Client: How can a small helical binder hold on to a site made largely of loops, where oily side chains sit among polar and charged ones? That is the problem posed by this arsenate reductase from Thermoanaerobacteraceae.

The target sequence is: MKVLFVCTGNSCRSPMAEGLFNDKAKAFGKDFEAKSAGVFAPEGFPASQEAIEVLKQDYNIDISNHRSKSLRRQDLEEADLILAMSNSHKQSILSKYPEYSHKVFTIKEFVGLQGEVEDPYGMPIEVYRQTARELDNLISKIITKISEGREKR

The starting binder, 76 residues long, is: QRESRMSERDQRKLLREMIRYFDRMEHAVRRLPPGQRRMAMRQLREYVKFARPYAEYNPELRRKYKEAQRLLRELQ

Co-folded model of the target and the binder:
Amino acid sequence: MKVLFVCTGNSCRSPMAEGLFNDKAKAFGKDFEAKSAGVFAPEGFPASQEAIEVLKQDYNIDISNHRSKSLRRQDLEEADLILAMSNSHKQSILSKYPEYSHKVFTIKEFVGLQGEVEDPYGMPIEVYRQTARELDNLISKIITKISEGREKR
Amino acid sequence: QRESRMSERDQRKLLREMIRYFDRMEHAVRRLPPGQRRMAMRQLREYVKFARPYAEYNPELRRKYKEAQRLLRELQ
Repeated sequence: MKVLFVCTGNSCRSPMAEGLFNDKAKAFGKDFEAKSAGVFAPEGFPASQEAIEVLKQDYNIDISNHRSKSLRRQDLEEADLILAMSNSHKQSILSKYPEYSHKVFTIKEFVGLQGEVEDPYGMPIEVYRQTARELDNLISKIITKISEGREKR
Repeated sequence: QRESRMSERDQRKLLREMIRYFDRMEHAVRRLPPGQRRMAMRQLREYVKFARPYAEYNPELRRKYKEAQRLLRELQ
């Protein structure tokens, strides 16, 4: 099971989601993996320092090796599930690649919730910490949902 | 194959996020001394490349795009 998290710059929200997902997936037996990309991202830049610090301090997860990636058609094709941080990201994907609409959701709608994961860029580290907690809770629900779907098959 | 149309609200939100990343990179390039700005200038060059198709149709992003190009020429 391959999951792709998408935000704008691939420097804050989606790298944190990738790190949190992959950490939890180890606990569930390694059938799941995540990657991340941005709809408007240059290649090869680190995640924001605040994102790196929050994941290390609060979750003991090291994303310091993360390098930003621009979203490409092959990323959408290879992923089994694509989770955008906002409706704007979802619609940006679908406007360019409508053929993948069956596997593209916002992260919150996938787990039956309303709203979006807000961009923490330019805010104090406590806002990044709040974002990470929100992502951590959502990712637990995602892993539960995809695990239940696999058991029925 | 026909592209789906984004709502005006979704377009404005994505545009705001693009502009915020431009501002971050321009701010870093302007604040850092010459010996320390290489990464920030590389980031800004990549954003200029990715912004080009959007800048043709959005005046605020076009202004940021042109400012970034000018800054990169002055500091190269």

Consultant: It has to cover nonpolar surface without stranding polar groups that give up their water. All structures and outcomes here are computed predictions, and real binding may differ. Each mutant is compared with the parent sequence, meaning the best design so far.

Client: What does D10A do, in the binder's first helix?

Consultant: The model cannot place the starting binder reliably, so Asp10 has no known partner. Predicted binding is reduced. The mutant has no dependable pose either, which leaves the cause unexplained.

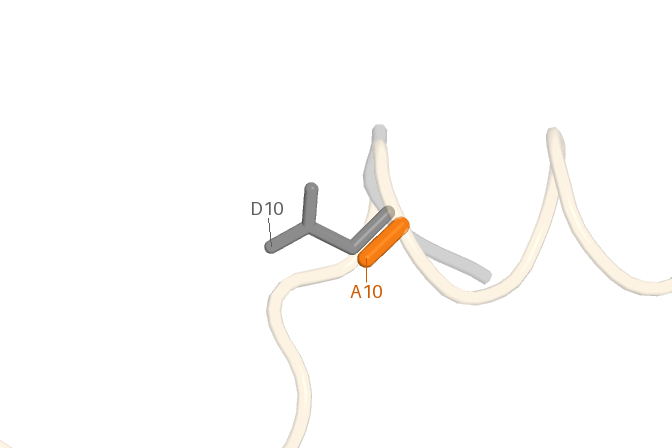
D10A, with the old binder overlaid on the new pose and no target residue near enough to draw; in close-ups the old side chain is gray, the new one orange and target residues blue. The close-ups each come from a single predicted structure, whose polar contacts are dashed; the text counts only contacts that most of the models share.

Client: And with a second substitution in that helix, D10A/Y21H?

Consultant: Tyr21 likewise has no established contacts. This mutant is less likely to bind, by the model. Its placement stays uncertain, and the effect of histidine cannot be separated from that of alanine.

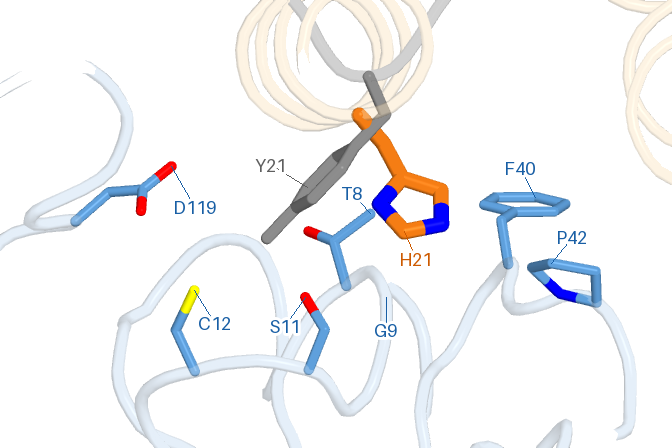
Y21H, with target residues including Thr8, Gly9, Phe40 and Asp119.

Client: What about S4L/D10A?

Consultant: Ser4 lies in the loop before the first helix, also without a known partner. The pair is inferior by the score, and no reliable interface emerges. All three mutants containing Ala10 fall behind, so it may be their shared liability.

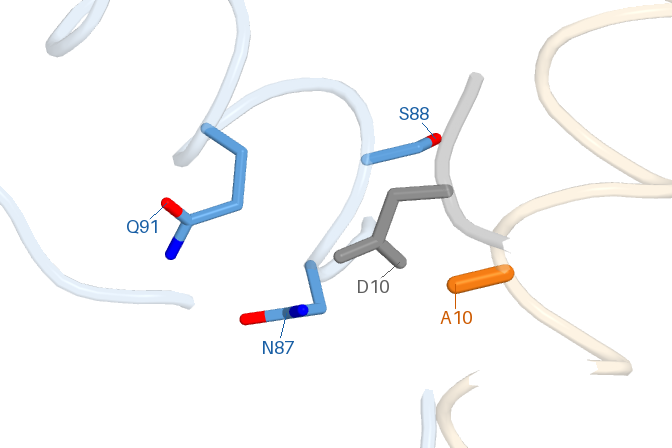
D10A, with target Asn87, Ser88 and Gln91.

Client: How does Y47I/A51V fare, in the second helix?

Consultant: Neither Tyr47 nor Ala51 can be assigned a contact yet. Predicted binding is essentially unchanged, and the parent sequence stays. Both new side chains do pack against target Phe40, a natural partner for branched hydrocarbons, but this brings no clear advantage.

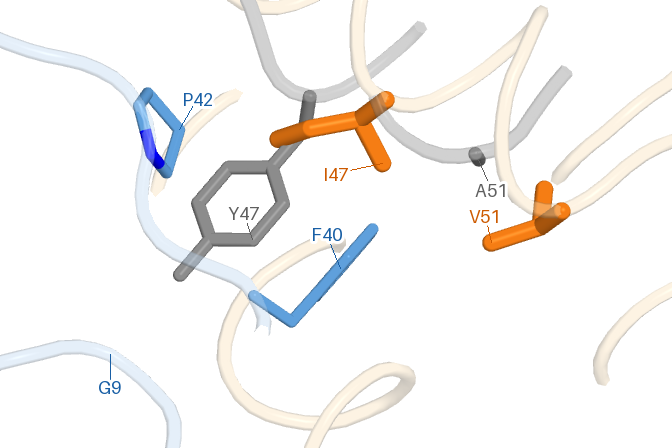
Y47I/A51V, with target Gly9, Phe40 and Pro42.

Client: Back in the first helix, what happens with E17V/M18R?

Consultant: This removes an acid and turns a hydrophobic neighbor into a cation, at positions whose partners are still unknown. By the model, the mutant is less likely to bind. With no trustworthy pose, the contacts offer no reason.

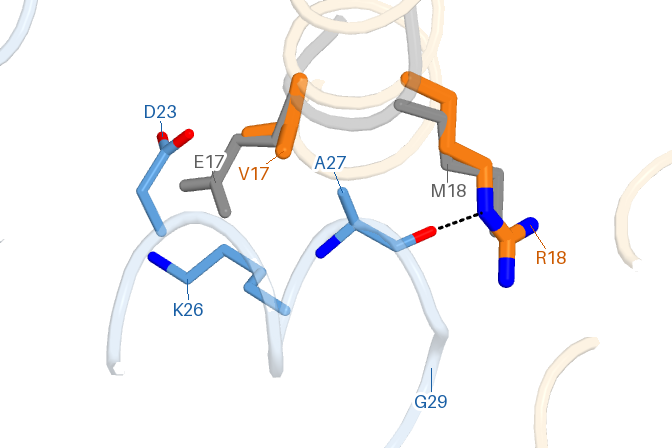
E17V/M18R, with the old binder overlaid on the new pose, near target Asp23, Lys26, Ala27 and Gly29.

Client: Suppose position 17 stays acidic, as in E17D/A51E?

Consultant: Glu17 is shortened and Ala51 gains a charge, again with no starting contacts to go on. Predicted binding is reduced, and the pose remains unresolved. Since valine at 51 reaches target Phe40, a carboxylate there may face an unwelcoming ring, though Asp17 could equally be responsible.

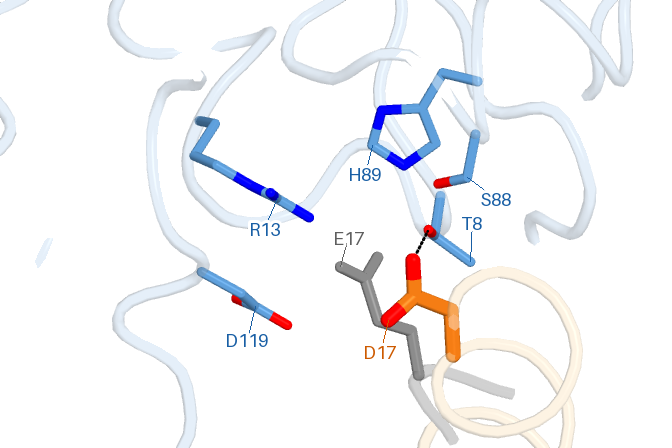
E17D, with target Thr8, Arg13, Ser88, His89 and Asp119.

Client: What comes of S4L/Q43A?

Consultant: It replaces two polar residues without known contacts, Ser4 in the loop and Gln43 in the second helix. Predicted binding is improved, and this becomes the parent sequence. The binder now has a defined pose, with Leu4 against target Ser95 and Ala43 against target Pro42 and Phe45. A small nonpolar side chain plausibly suits those rings better than an amide, but neither substitution is tested alone.

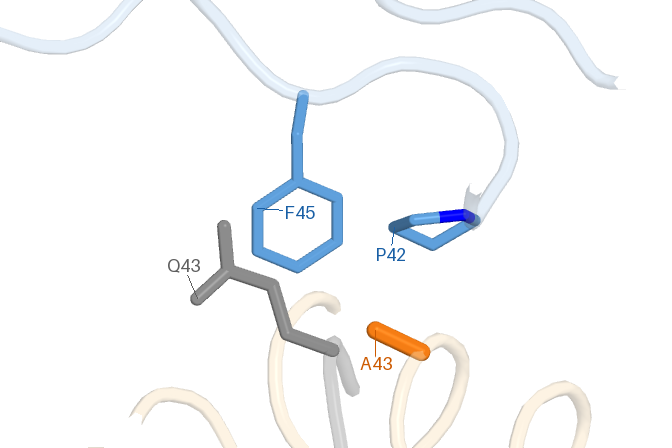
Q43A, with target Pro42 and Phe45.

Client: From there, what does M6E/L14V do?

Consultant: Met6, in the binder's opening loop, rests on target Ser88, Gln91 and Ser92. Leu14, in the first helix, only grazes target Thr8, Val39, Ser88, His89 and Ser92. The mutant is far inferior by the score, and the reliable pose disappears. Glutamate may be costly to shield from water where methionine lay, and valine is shorter than leucine and less comfortable in a helix. Either could contribute.

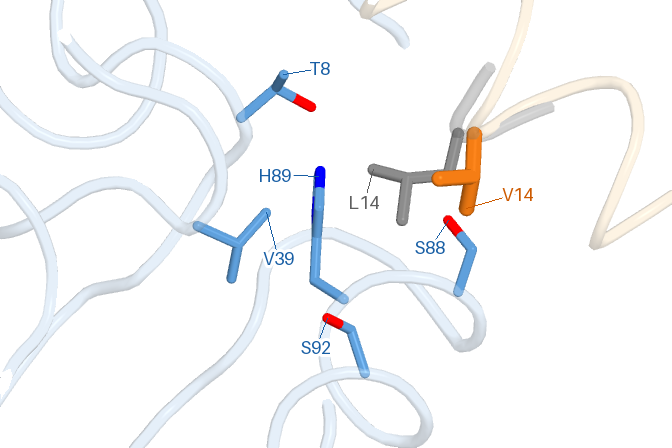
L14V, with the mutant overlaid on the earlier pose, near target Thr8, Val39, Ser88, His89 and Ser92.

Client: And replacing two arginines, R2Y/R42N?

Consultant: Arg2, in the loop, leans on target Pro98, while Arg42, in the second helix, hydrogen-bonds to the backbone of target Glu43. Binding becomes less likely, by the model. The placement turns uncertain again. Asparagine may be too short to stand in for Arg42, although Tyr2 cannot be cleared.

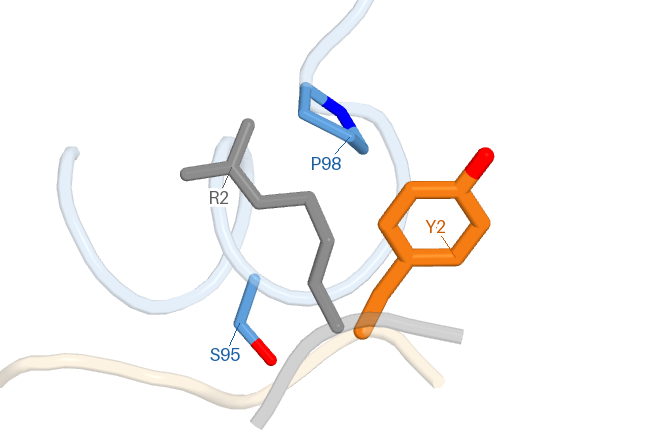
R2Y, with target Ser95 and Pro98.

Client: What about Y21H/F50L, with one substitution in each helix?

Consultant: Tyr21 lies against target Thr8 and Gly9, and Phe50 against target Phe40. This mutant is superior by the score and takes over as the parent sequence. His21 hydrogen-bonds to target Asp119 and packs on Tyr121, while Leu50 keeps the Phe40 contact. A compact ring that donates a hydrogen bond to a carboxylate is an attractive explanation, but leucine may also fit better. The earlier histidine mutant carried Ala10 and had a different parent.

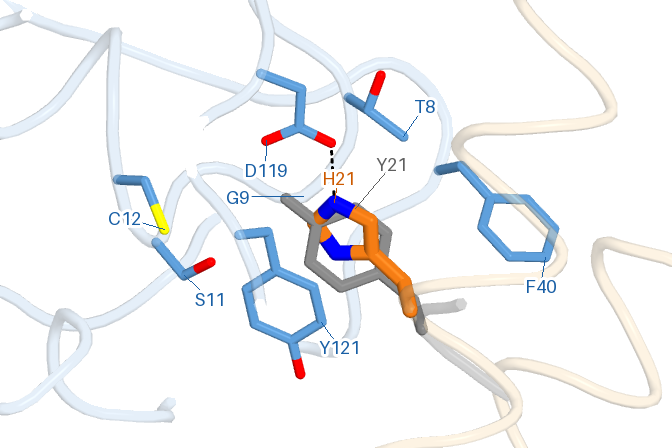
Y21H, with target residues including Thr8, Gly9, Asp119 and Tyr121.

Client: What does a charge reversal, R24E, do in the first helix?

Consultant: Arg24 lies across target Tyr121 and Gly122. Predicted binding is reduced. Glu24 retains only the Tyr121 contact. Elsewhere, binder Tyr54 reaches target Phe40, and binder Asp10 is no longer close to the like charge of target Glu116, yet these do not compensate. An added acid may be unwelcome near the target loop that carries Glu118 and Asp119.

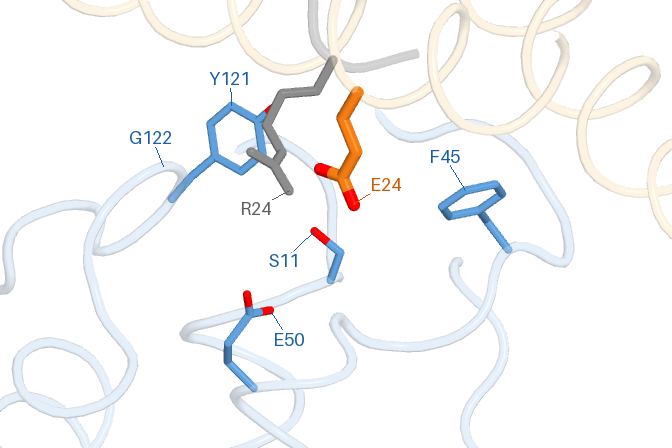
R24E, with target residues including Glu50, Tyr121 and Gly122.

Client: How about K13R/E17T, in the same helix?

Consultant: Binder Lys13 forms salt bridges with target Glu116 and Glu118. Binder Glu17 hydrogen-bonds to target Thr8 and His89 and pairs with target Arg13, though it also sits against the negative Asp119. The mutant is much less likely to bind, by the model, and loses its defined pose. Arginine preserves the charge at 13, whereas threonine has neither the charge nor the reach of glutamate. That makes position 17 the likelier cause, without proving it.

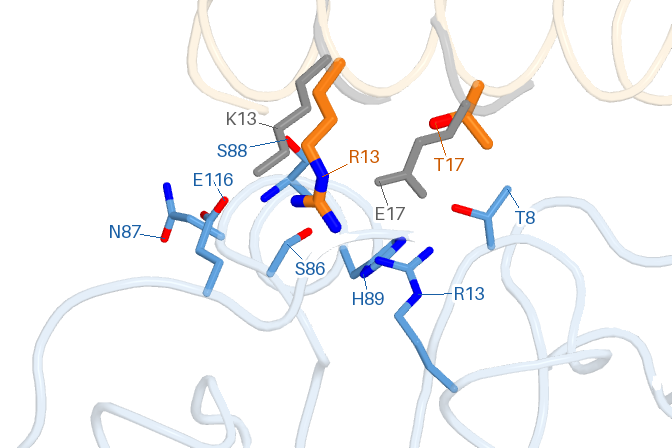
K13R/E17T, with the mutant overlaid on the earlier pose, near target residues including Thr8, Arg13, His89 and Glu116.

Client: What if position 24 has no side chain at all, R24G?

Consultant: That gives up the packing of Arg24 on target Tyr121 and Gly122. Predicted binding is improved, and Gly24 is carried forward. It only brushes Tyr121, while binder Met25 now meets target Phe45. Removing bulk may let the helix settle differently. It also suggests that the trouble with Glu24 comes from the glutamate itself, since arginine is dispensable.

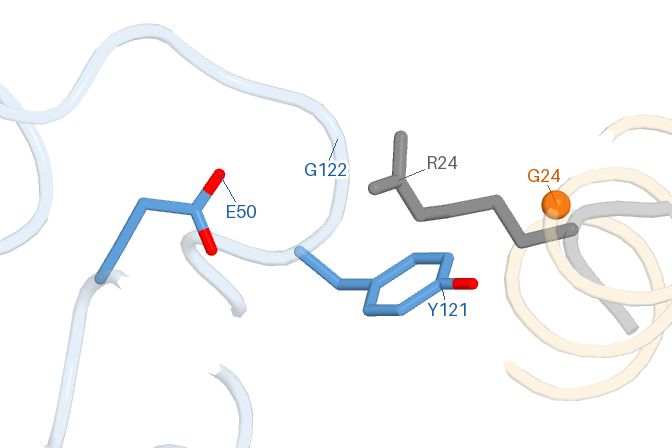
R24G, with target Glu50, Tyr121 and Gly122.

Client: And E46S, in the second helix?

Consultant: Glu46 packs against target Pro42. The model rates this mutant more likely to bind, so it becomes the parent sequence. Ser46 keeps that contact, touches target Glu43 and hydrogen-bonds to its backbone. Binder Phe22 and Tyr47 also gain contacts, with target Phe40 and Ala41 respectively. A small neutral hydroxyl probably allows a closer approach than an acid does beside another acid.

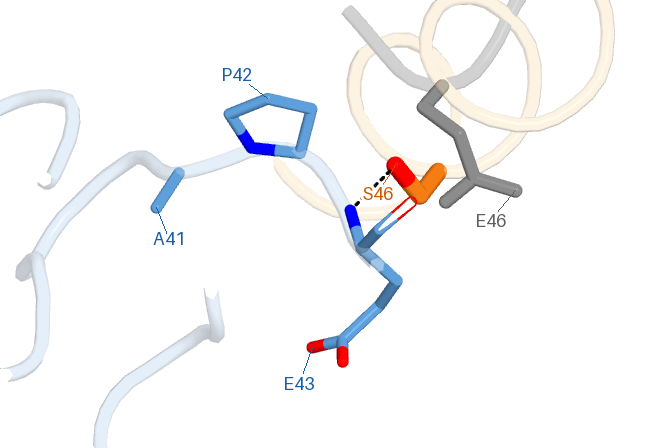
E46S, with target Ala41, Pro42 and Glu43.

Client: What happens with two aromatic rings, L14F/E17Y?

Consultant: Leu14 still lightly touches the target around Val39 and His89, and Glu17 retains its bonds to target Thr8, Arg13 and His89. Predicted binding is sharply reduced, with no dependable pose left. The rings may crowd this spot, and tyrosine cannot replace the salt bridge. Every mutant that alters Glu17 does worse, though each carries a second substitution.

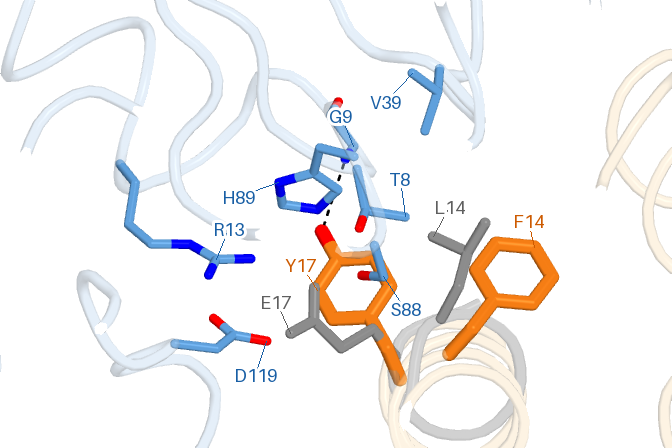
L14F/E17Y, with target residues including Thr8, Arg13, Val39, His89 and Asp119.

Client: What does R2F/M25A do?

Consultant: In the current parent sequence Arg2 has no persistent target contact, while Met25, in the first helix, packs on target Pro42 and Phe45. The mutant is superior by the score, and both substitutions are kept. Phe2 finds no steady partner, and Ala25 only skims target Tyr121. Binder Arg42 now packs on target Phe45, and Leu50 on target Pro42. Meanwhile, binder Arg20 loses a salt bridge to target Asp119, Phe22 leaves target Phe40, and Ser46 loses its backbone hydrogen bond. Trimming methionine may make room for the second helix, but such mixed changes do not settle the cause.

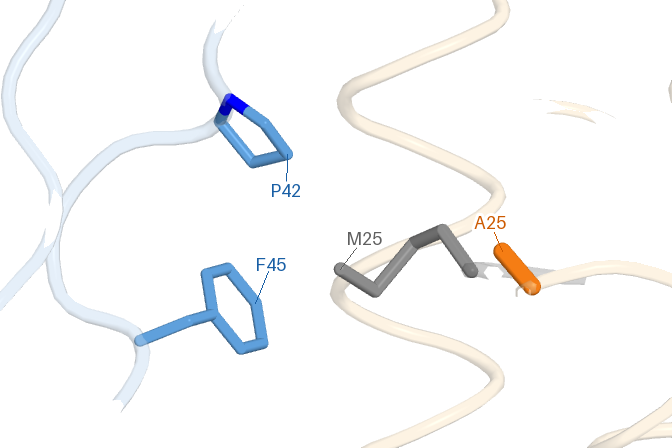
M25A, with target Pro42 and Phe45.

Client: How does F2E/D10A fare on this parent?

Consultant: Phe2 has no regular partner. Asp10 packs against target Asn87 and Ser88 and hydrogen-bonds to both, but lies near the like charge of target Glu116. Predicted binding is about unchanged, so neither substitution is adopted. Glu2 makes no steady contact. Ala10 keeps a backbone hydrogen bond to target Ser88 and touches Ser88 and Gln91, while binder Ser7 gains hydrogen bonds to target Gln91 and Leu14 packs on target Val39. The gains and losses may cancel.

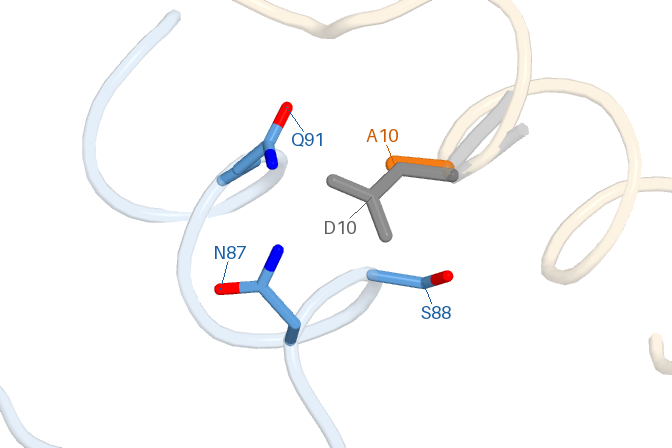
D10A in the double mutant, with target Asn87, Ser88 and Gln91.

Client: And D10A by itself?

Consultant: It removes the same side-chain bonds to target Asn87 and Ser88. The mutant is level with the parent sequence by the score, and Asp10 stays. Ala10 retains its packing and backbone bond with Ser88, the backbone of binder Ser7 bonds to target Gln91, and Leu14 again meets target Val39. These contacts, with relief from target Glu116, may offset the loss. The same substitution sets the starting design back, so its effect depends on context.

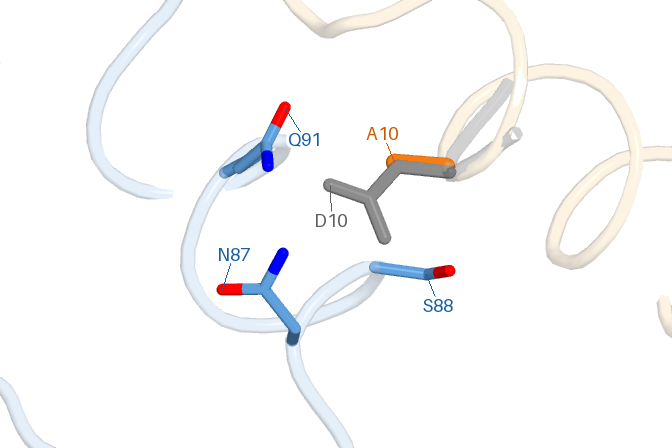
D10A alone, with target Asn87, Ser88 and Gln91.

Client: What about R20Q/A43L?

Consultant: Arg20, in the first helix, packs on target Tyr121 and hydrogen-bonds to its backbone, and Ala43 touches target Phe45. The mutant is about as likely to bind as before, by the model, and is not retained. Gln20 makes only glancing contact with target Asp119 and Tyr121, while Leu43 covers both Pro42 and Phe45 on the target. Extra packing may balance the lost bond, or both changes may matter little.

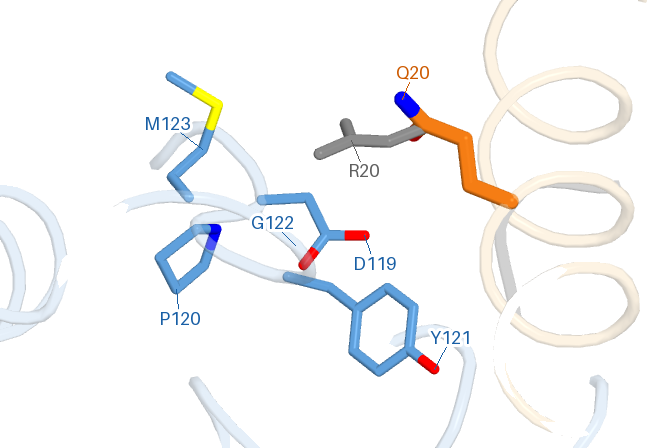
R20Q, with target Asp119, Pro120, Tyr121, Gly122 and Met123.

Client: Which design comes out best overall?

Consultant: The one carrying R2F/S4L/Y21H/R24G/M25A/Q43A/E46S/F50L. Its predicted binding is greatly improved over the start, and its interface is modelled with confidence.

Its sequence is: QFELRMSERDQRKLLREMIRHFDGAEHAVRRLPPGQRRMAMRALRSYVKLARPYAEYNPELRRKYKEAQRLLRELQ

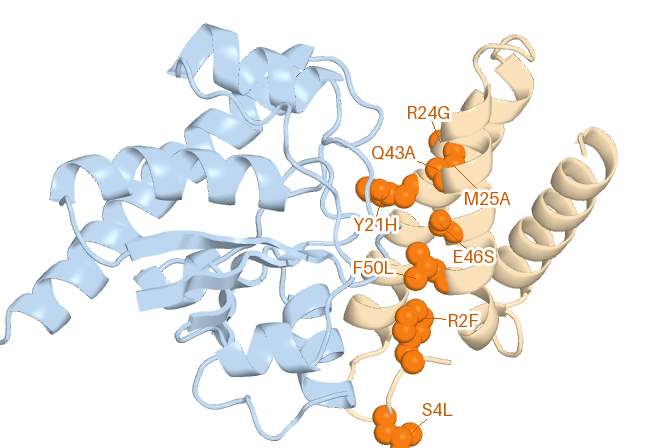
The final complex, with the target pale blue, the binder pale orange and side chains that differ from the start as orange spheres.

Client: So what does this target want from a binder?

Consultant: The predictions favor a polar anchor beside a hydrophobic patch. In the binder's first helix, long, acidic Glu17 engages target Thr8, Arg13 and His89, positive Lys13 pairs with target Glu116 and Glu118, and His21 offers a hydrogen bond to target Asp119. Binder Arg20 contacts target Tyr121, and binder Met6 and Asp10 cover the region around target Ser88, although Asp10 is replaceable in this design.

Target Phe40, Pro42 and Phe45 are best met by mostly nonpolar surfaces, supplied by binder Met18, Met39, the stem of Arg42, Ala43, Tyr47, Leu50 and Ala51. Small neutral residues are favored at binder positions 24 and 46, and possibly 25.

The predictions argue against acids at 24 and 46. More tentatively, since the evidence comes from paired substitutions, they discourage acids at 6 and 51, a charge at 18, valine or phenylalanine at 14, and any replacement of Glu17.